Exploring a nanobody interface with exodeoxyribonuclease VII

The target is the exodeoxyribonuclease VII small subunit from Mollicutes.

Target sequence: MNNEQKSYDELMQEIQEDTKKISSNDVSLEEAMKIFEESIQKIKVAKEKLTEYKGKITKVLNDGELEEFNK

Starting nanobody, numbered sequentially along the chain: QVQLQESGGGLVQAGGSLRLSCAASGRTFSAYFMGWFRQAPGKEREFVTAILIIINLANYADSVKGRFTISRDNAKNTAYLQMNSLKPEDTAVYYCAGLADDEKDPGTFKFYWGQGTQVTVSS

The predicted pose of the binder on its target:
């Protein structure tokens, strides 16, 4: 829910911090699965943000090509 | 439906090495996560290692850090676990796990589990 308000960089930092907890302790199976589930939700939002950036870049390139030909 | 299938288990002497494989059987799926858990007799299933695929981030339980390495083959949707310097306490059934979107509910995730492969480390 709040993940969609976070930047790509913020999401990536949180994922790294959260998954580090699994490596550093005797985390139960249930806790490990929950942490990975929450991290994957953040990864999905981050992936959507990356796709939006690529779409915006493609639109700019296409608009530039069209303007060039019209000149 | 996606099923995971482990291979590569067996009997090995302490100090030896094994390599486990986990492949999706019959279909390709896009997992966010692939990893390994293990269960010794009379104990709970415990985390061993996982890789968060899109960001290529690997995590290891402290008990295996420096001895085990997770990797994957992008072309085959296959994860590998290289286990070196094996100890008797590594004896367990090793389960492959994957976490991907639930096809029936795209807002939720589904854990997929393999059936397990036995690893026995003799002293």
């Amino acid at each position: 829910m709040n993940n969609e308000q976070k930047s790509y960089d913020e999401l990536m930092q949180e994922i790294q911090e959260d998954t580090k907890k699994i490596s550093s302790n005797d985390v139960s199976l249930e806790e490990a699965m929950k942490i990975f589930e929450e991290s994957i939700q953040k990864i999905k939002v981050a992936k959507e943000k990356l796709t939006e950036y690529k779409g915006k870049i493609t639109k700019v390139l296409n608009d530039g090509e069209l303007e060039e030909f019209n000149k | 439906q996606v099923q995971l299938q482990e291979s590569g288990g067996g009997l090995v002497q302490a100090g030896g090495s094994l390599r486990l494989s986990c492949a999706a059987s019959g279909r390709t799926f896009s997992a966010y996560f692939m990893g390994w858990f293990r269960q010794a007799p009379g104990k709970e299933r415990e985390f061993v290692t996982a890789i968060l695929i899109i960001i290529n981030l690997a995590n290891y339980a402290d008990s295996v850090k420096g001895r085990f390495t997770i990797s994957r083959d992008n072309a085959k949707n296959t994860a590998y676990l290289q286990m070196n310097s094996l100890k008797p306490e590594d004896t367990a059934v090793y389960y492959c796990a994957g976490l991907a979107d639930d096809e029936k509910d795209p807002g939720t995730f589904k854990f997929y589990w393999g059936q397990g492969t036995q690893v026995t480390v003799s002293s």

The structures here are computed, so every binding effect is a prediction rather than a measurement.

Problem: The first variant is Y32L+L52T. The binder's Y32, in the CDR1 loop, rests against target I40 and K44, while its L52, in CDR2, meets target F36 and I43. Is this a predicted upgrade or downgrade for binding?

Solution: A downgrade, so the starting design stays. The variant has no reliably modeled bound position, leaving no contacts to explain the loss.

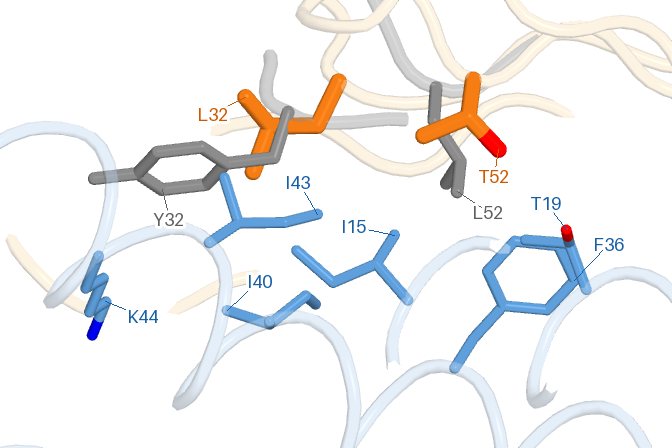
Y32L+L52T is shown with target F36, I40, I43 and K44, with old side chains gray, new ones orange and target residues blue. Here and below, any dashes link polar atoms that lie close in one sampled model; some don't hold up in repeat predictions, and the text doesn't count them.

Problem: In the binder, I55 of CDR2 contacts target M12, and F109 of CDR3 covers target I40, Q41 and K44. In which direction, if any, does I55T+F109V move predicted binding?

Solution: There is no clear change, and the starting design stays. T55 only grazes target M12, and V109 keeps just target I40. Binder Y32 and F33 gain contacts, which may offset losses here and elsewhere.

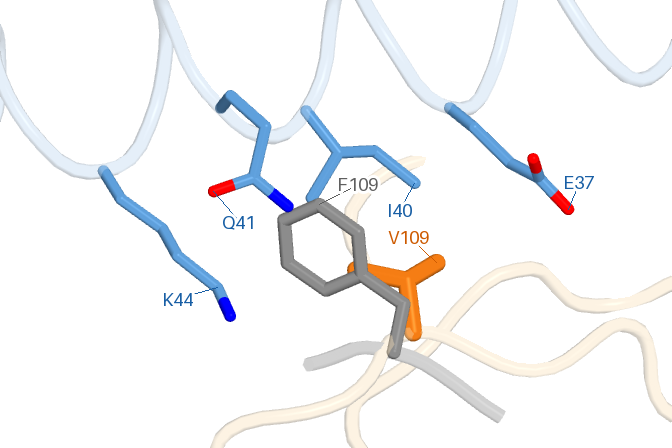
F109V is shown with target E37, I40, Q41 and K44.

Problem: The binder's I54, in CDR2, leans on target I43. Does I54E hurt predicted binding?

Solution: No, it helps greatly, and this becomes the best design so far. E54 lies against target K47 and forms a salt bridge with it, although binder L57 loosens from target Q16. A flexible, polar side chain probably suits the neighboring positive charge better than a hydrophobic one does.

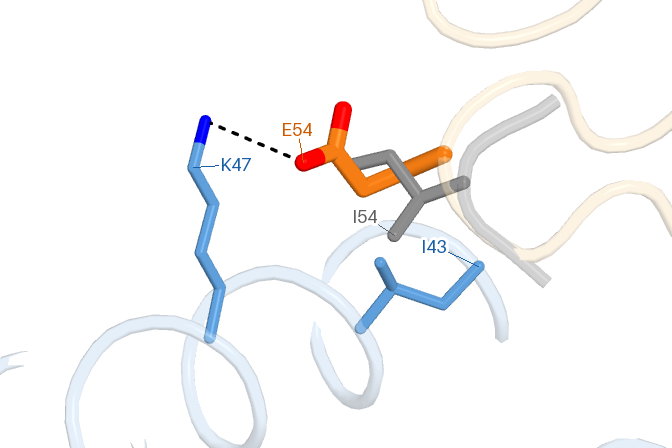
I54E is shown with target I43 and K47.

Problem: F109M+F111L replaces two CDR3 rings. Binder F109 now contacts target E37, I40, Q41 and K44, and binder F111 contacts target M33 and E37. Should we expect an upgrade or a downgrade?

Solution: A downgrade. M109 loses target K44, L111 loses target E37, and the binder's framework gives up contacts with target L29 and M33. The slimmer side chains may cover this helix less well, though their effects cannot be separated.

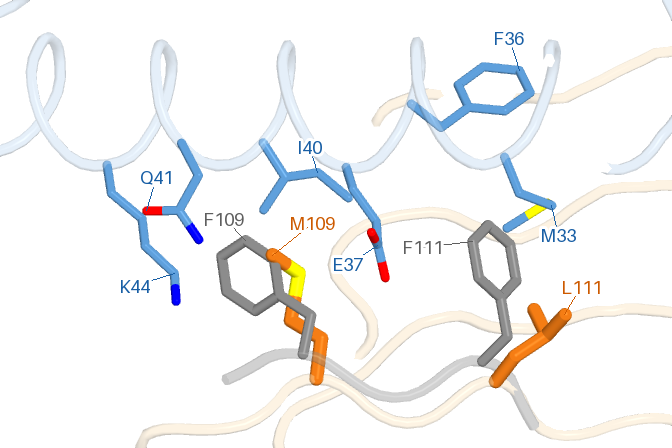
F109M+F111L is shown with target M33, E37, I40, Q41 and K44.

Problem: In the binder's CDR2, L52 sits against target F36 and I43, and I55 against target M12 and I43. Which way, if either, does L52V+I55T shift modeled binding?

Solution: Sharply downward. No dependable bound arrangement emerges, so contacts cannot show why. One possibility is that shortening both side chains leaves a hydrophobic patch poorly covered.

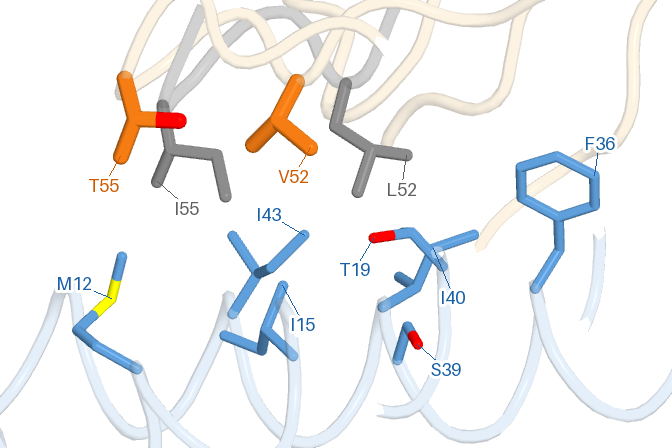
L52V+I55T is shown with target M12, F36 and I43.

Problem: Binder Y32 touches target I40, while binder L52 spans target F36 and I43. Is Y32L+L52A predicted to hurt binding?

Solution: Yes, badly. Again, the nanobody cannot be placed on the target with confidence. Alanine lacks most of leucine's hydrophobic surface, making position 52 a plausible cause, but the pair does not isolate it.

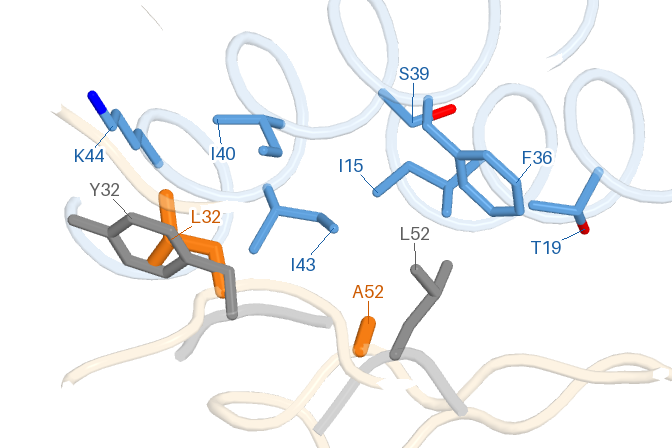
Y32L+L52A is shown with target F36, I40, I43 and K44.

Problem: Y32R+F111I replaces the CDR1 tyrosine beside target I40 and the CDR3 phenylalanine across target M33 and E37. Is the computed result an upgrade or a downgrade?

Solution: A large downgrade. R32 still reaches target I40, but I111 holds only target M33, which binder W113 releases and binder F33 and F37 pick up. Losing the ring at 111 may be costly, as may adding a positive charge near target K44.

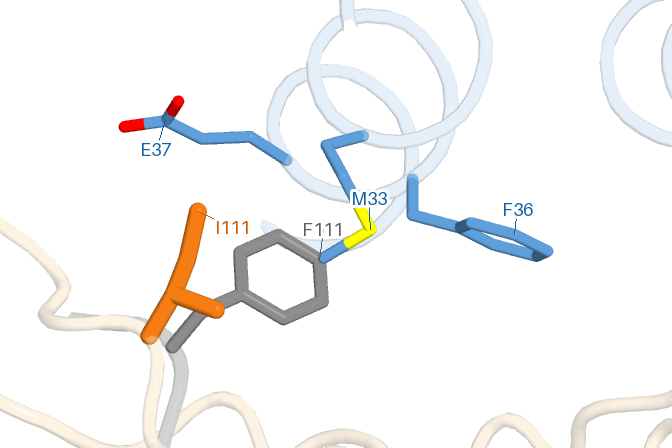
F111I is shown with target M33, F36 and E37.

Problem: Binder L57, in CDR2, brushes target I15, Q16 and T19, while binder F109 lies across target E37, I40, Q41 and K44. What is the direction of any predicted change with L57N+F109S?

Solution: Downward. N57 only skims target T19, and S109 has faint contact with target Q41 and K44. Since the phenylalanine had more contact to lose, its replacement by a small polar residue seems the likelier cause.

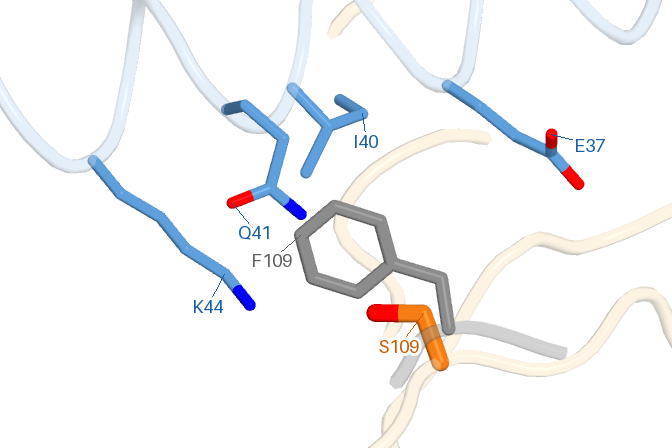
F109S is shown with target E37, I40, Q41 and K44.

Problem: Y32D puts an acid in place of the CDR1 tyrosine that rests on target I40. Does it hurt modeled binding?

Solution: No, the prediction is essentially unchanged, and the replacement is not kept. D32 hardly reaches target I40, but binder F33 gains that contact, perhaps compensating. Binder D101 also loses its salt bridge to target K44, suggesting that neither this bridge nor the tyrosine is essential.

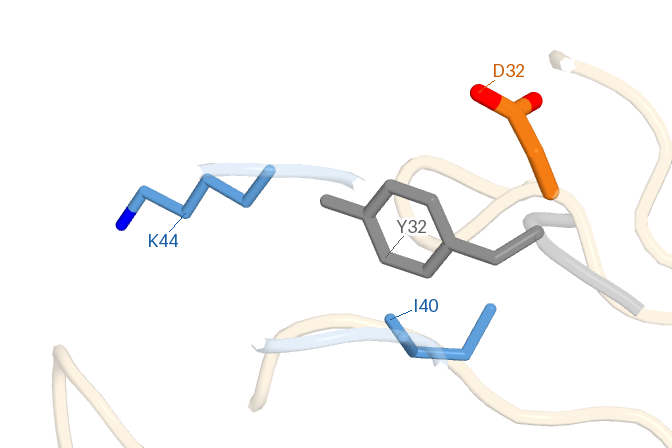
Y32D is shown with target I40 and K44.

Problem: The binder's L99, in CDR3, nestles against target E37 and I40. For predicted binding, is L99F an upgrade or a downgrade?

Solution: A downgrade. F99 meets the same residues, but binder F111 loses target E37, and binder D62 fits less closely against target S23. The added bulk may disturb its neighbors without finding a new partner.

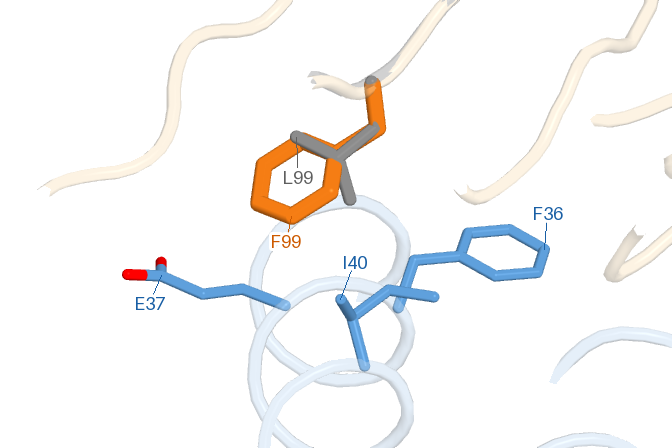
L99F is shown with target F36, E37 and I40.

Problem: F109L+F111W changes the CDR3 ring covering target E37, I40, Q41 and K44, along with the one covering target M33 and E37. Which way, if either, does predicted binding move?

Solution: Upward, and both replacements join I54E in the best design so far. L109 retains target E37 and I40. W111 contacts target M33, F36 and E37, and makes a hydrogen bond to that glutamate. Tryptophan's broader ring and NH donor plausibly outweigh the contacts lost at binder A50, L99 and position 109, although neither replacement is tested alone.

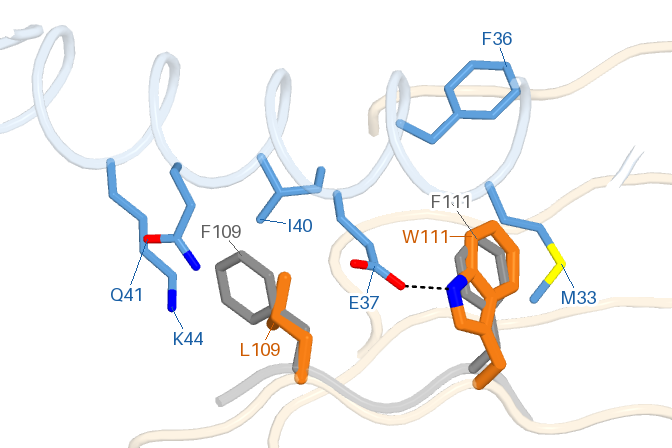
F109L+F111W is shown with target M33, F36, E37 and I40.

Problem: Binder L57 now lightly touches target I15 and Q16, and binder L99 contacts target E37. Is L57F+L99F expected to hurt binding?

Solution: No, it is about level, and neither replacement is kept. F57 settles against target Q16, and F99 reaches target E37 and I40, while binder D101 loses its salt bridge. Either F57 or the altered CDR3 surroundings may cancel the earlier cost of L99F.

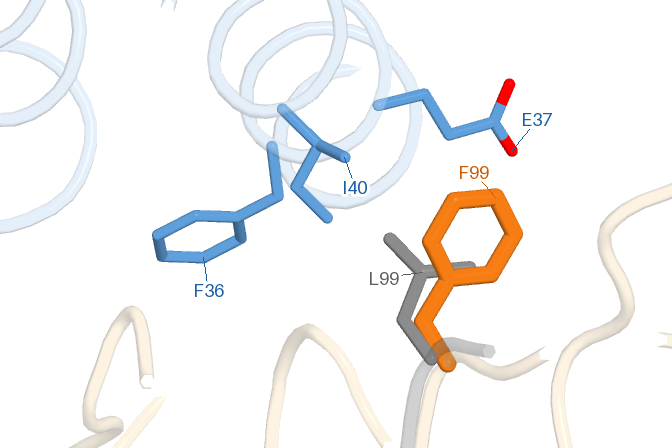
L99F is shown with target F36, E37 and I40.

Problem: In the binder's CDR2, E54 forms a salt bridge with target K47, and N59 a hydrogen bond with target T19. Is E54Q+N59T a predicted upgrade or downgrade?

Solution: Neither; it is a sideways move and is not carried forward. Q54 lies against target I43 and K47, T59 grazes target T19 and S23, and binder Y32 gains a hydrogen bond to target K44. This suggests that position 54 can manage with a polar side chain that has no charge.

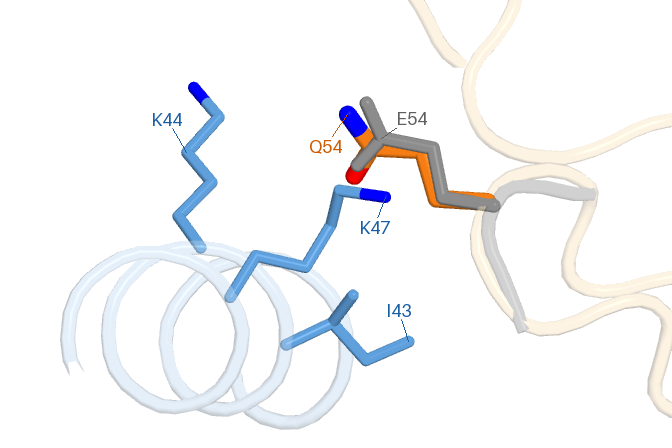
E54Q is shown with target I43, K44 and K47.

Problem: Y32S+L52A shortens the CDR1 residue beside target I40 and K44 and the CDR2 residue beside target F36 and I43. In which direction, if any, does computed binding change?

Solution: Downward. S32 keeps target I40, but A52 loses target F36 and scarcely reaches target I43. Binder I55, N59 and D101 also lose interactions. Because position 32 tolerates aspartate, the missing leucine is the stronger suspect.

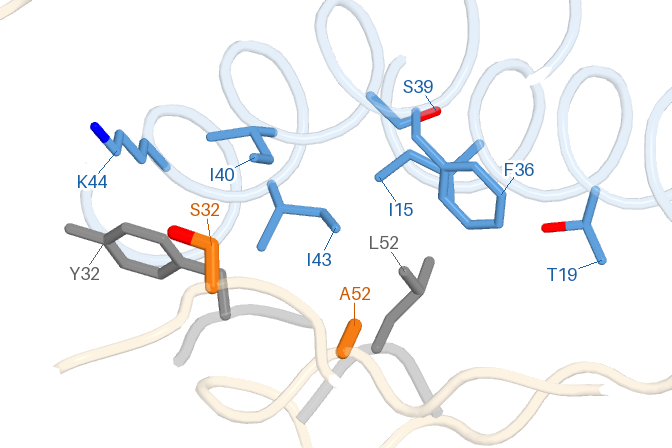
Y32S+L52A is shown with target F36, I40, I43 and K44.

Problem: Binder Y32 contacts target I40 and K44, while binder W111 covers target M33, F36 and E37, with a hydrogen bond to the last. Does Y32Q+W111V hurt predicted binding?

Solution: Yes, it does. Q32 keeps only target I40, and V111 only target M33, while binder L52 and W113 also shed contacts. Valine offers neither tryptophan's reach nor its hydrogen bond, which probably contributes to the decline.

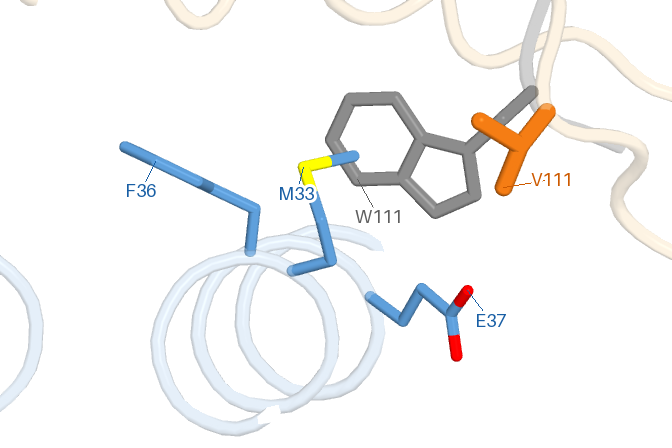
W111V is shown with target M33, F36 and E37.

Problem: The binder's F33, in CDR1, meets target F36, and its D101, in CDR3, pairs with target K44. In the model, is F33R+D101R an upgrade or a downgrade?

Solution: A large downgrade. R33 keeps target F36 and adds a hydrogen bond to target S39, but R101 finds no lasting partner, and binder L52 and I55 lose hydrophobic contacts. Placing a charge in the hydrophobic patch may be costly, and R101 may repel target K44.

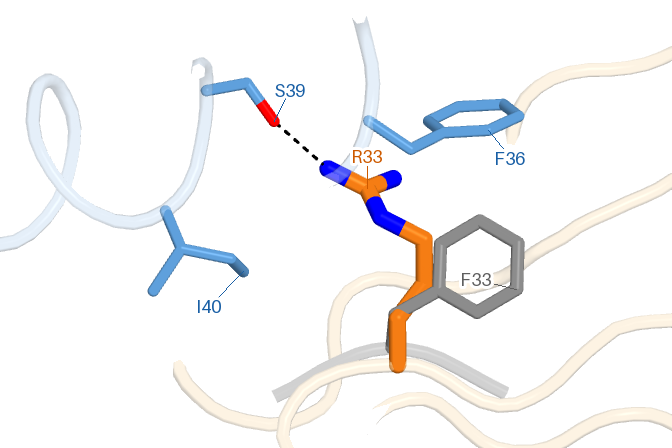
F33R is shown with target F36, S39 and I40.

Problem: Binder E54 pairs with target K47, and binder L109 rests on target E37 and I40. What direction, if any, does predicted binding take with E54Y+L109Y?

Solution: Steeply downward. Y54 touches target I43 and K47 without a salt bridge, and Y109 keeps only target I40. The glutamine variant also lacks that bridge yet holds level, so a poor fit of one or both tyrosines may matter more. The contacts alone do not explain so large a drop.

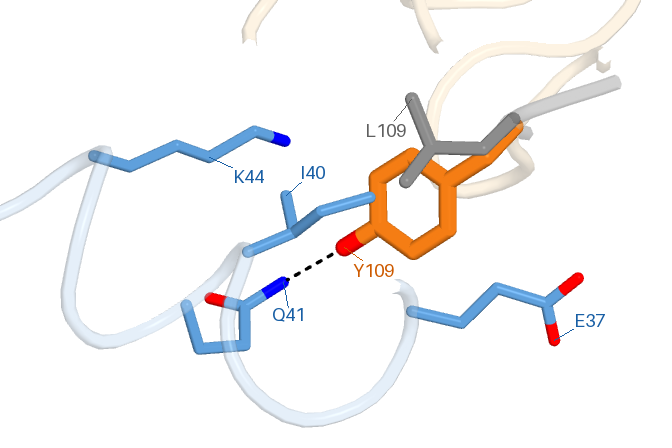
L109Y is shown with target E37, I40, Q41 and K44.

Problem: The binder's I55, in CDR2, lies against target M12 and I43. Is I55R predicted to hurt binding?

Solution: Yes, severely. R55 trades those contacts for a hydrogen bond to target Y8, and binder L52, D62 and W111 lose contacts too. The new polar interaction apparently cannot repay the loss of a compact hydrophobic fit.

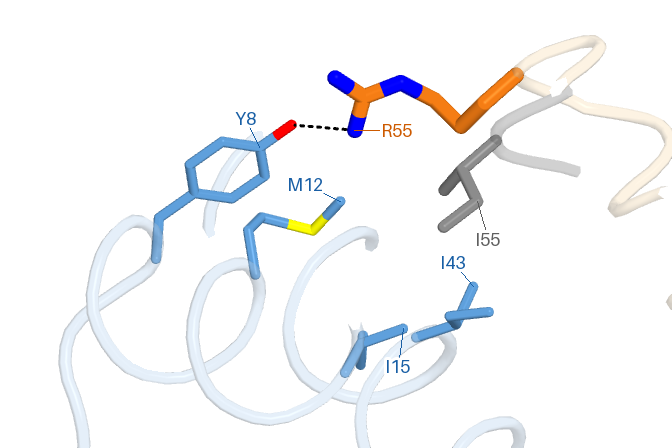
I55R is shown with target Y8, M12, I15 and I43.

The best design overall is I54E+F109L+F111W. It is predicted to bind far better than the starting nanobody, with moderate confidence in its modeled interface.

Final sequence: QVQLQESGGGLVQAGGSLRLSCAASGRTFSAYFMGWFRQAPGKEREFVTAILIEINLANYADSVKGRFTISRDNAKNTAYLQMNSLKPEDTAVYYCAGLADDEKDPGTLKWYWGQGTQVTVSS

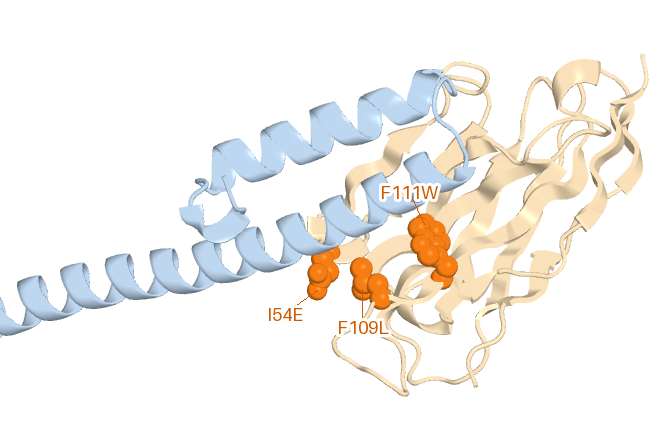
The final complex is shown with the target pale blue, the binder pale orange and the I54E+F109L+F111W side chains as orange spheres.

The predictions favor a binder that covers the target's hydrophobic helical face, around M33, F36, I40 and I43, while offering polar partners to nearby charges. The clearest gain comes from glutamate at binder position 54, facing target K47, where glutamine also appears acceptable. In CDR3, they favor tryptophan at 111, bonding to target E37, together with leucine at 109.

Around these, the favored binder keeps hydrophobic F33, L52, I55 and L99. Its framework residues F37, R45, F47 and W113 add surface contact, and its N59, Y60 and D62 make hydrogen bonds to target T19 or S23, though the framework positions are never varied. Binder position 32 and the D101 salt bridge look more forgiving.

The predictions argue against arginine at binder position 55 and show no benefit from phenylalanine at 99. With less certainty, because the evidence comes from paired replacements, they also discourage shrinking binder L52, removing the ring at 111, and the combinations L57N+F109S, F33R+D101R and E54Y+L109Y.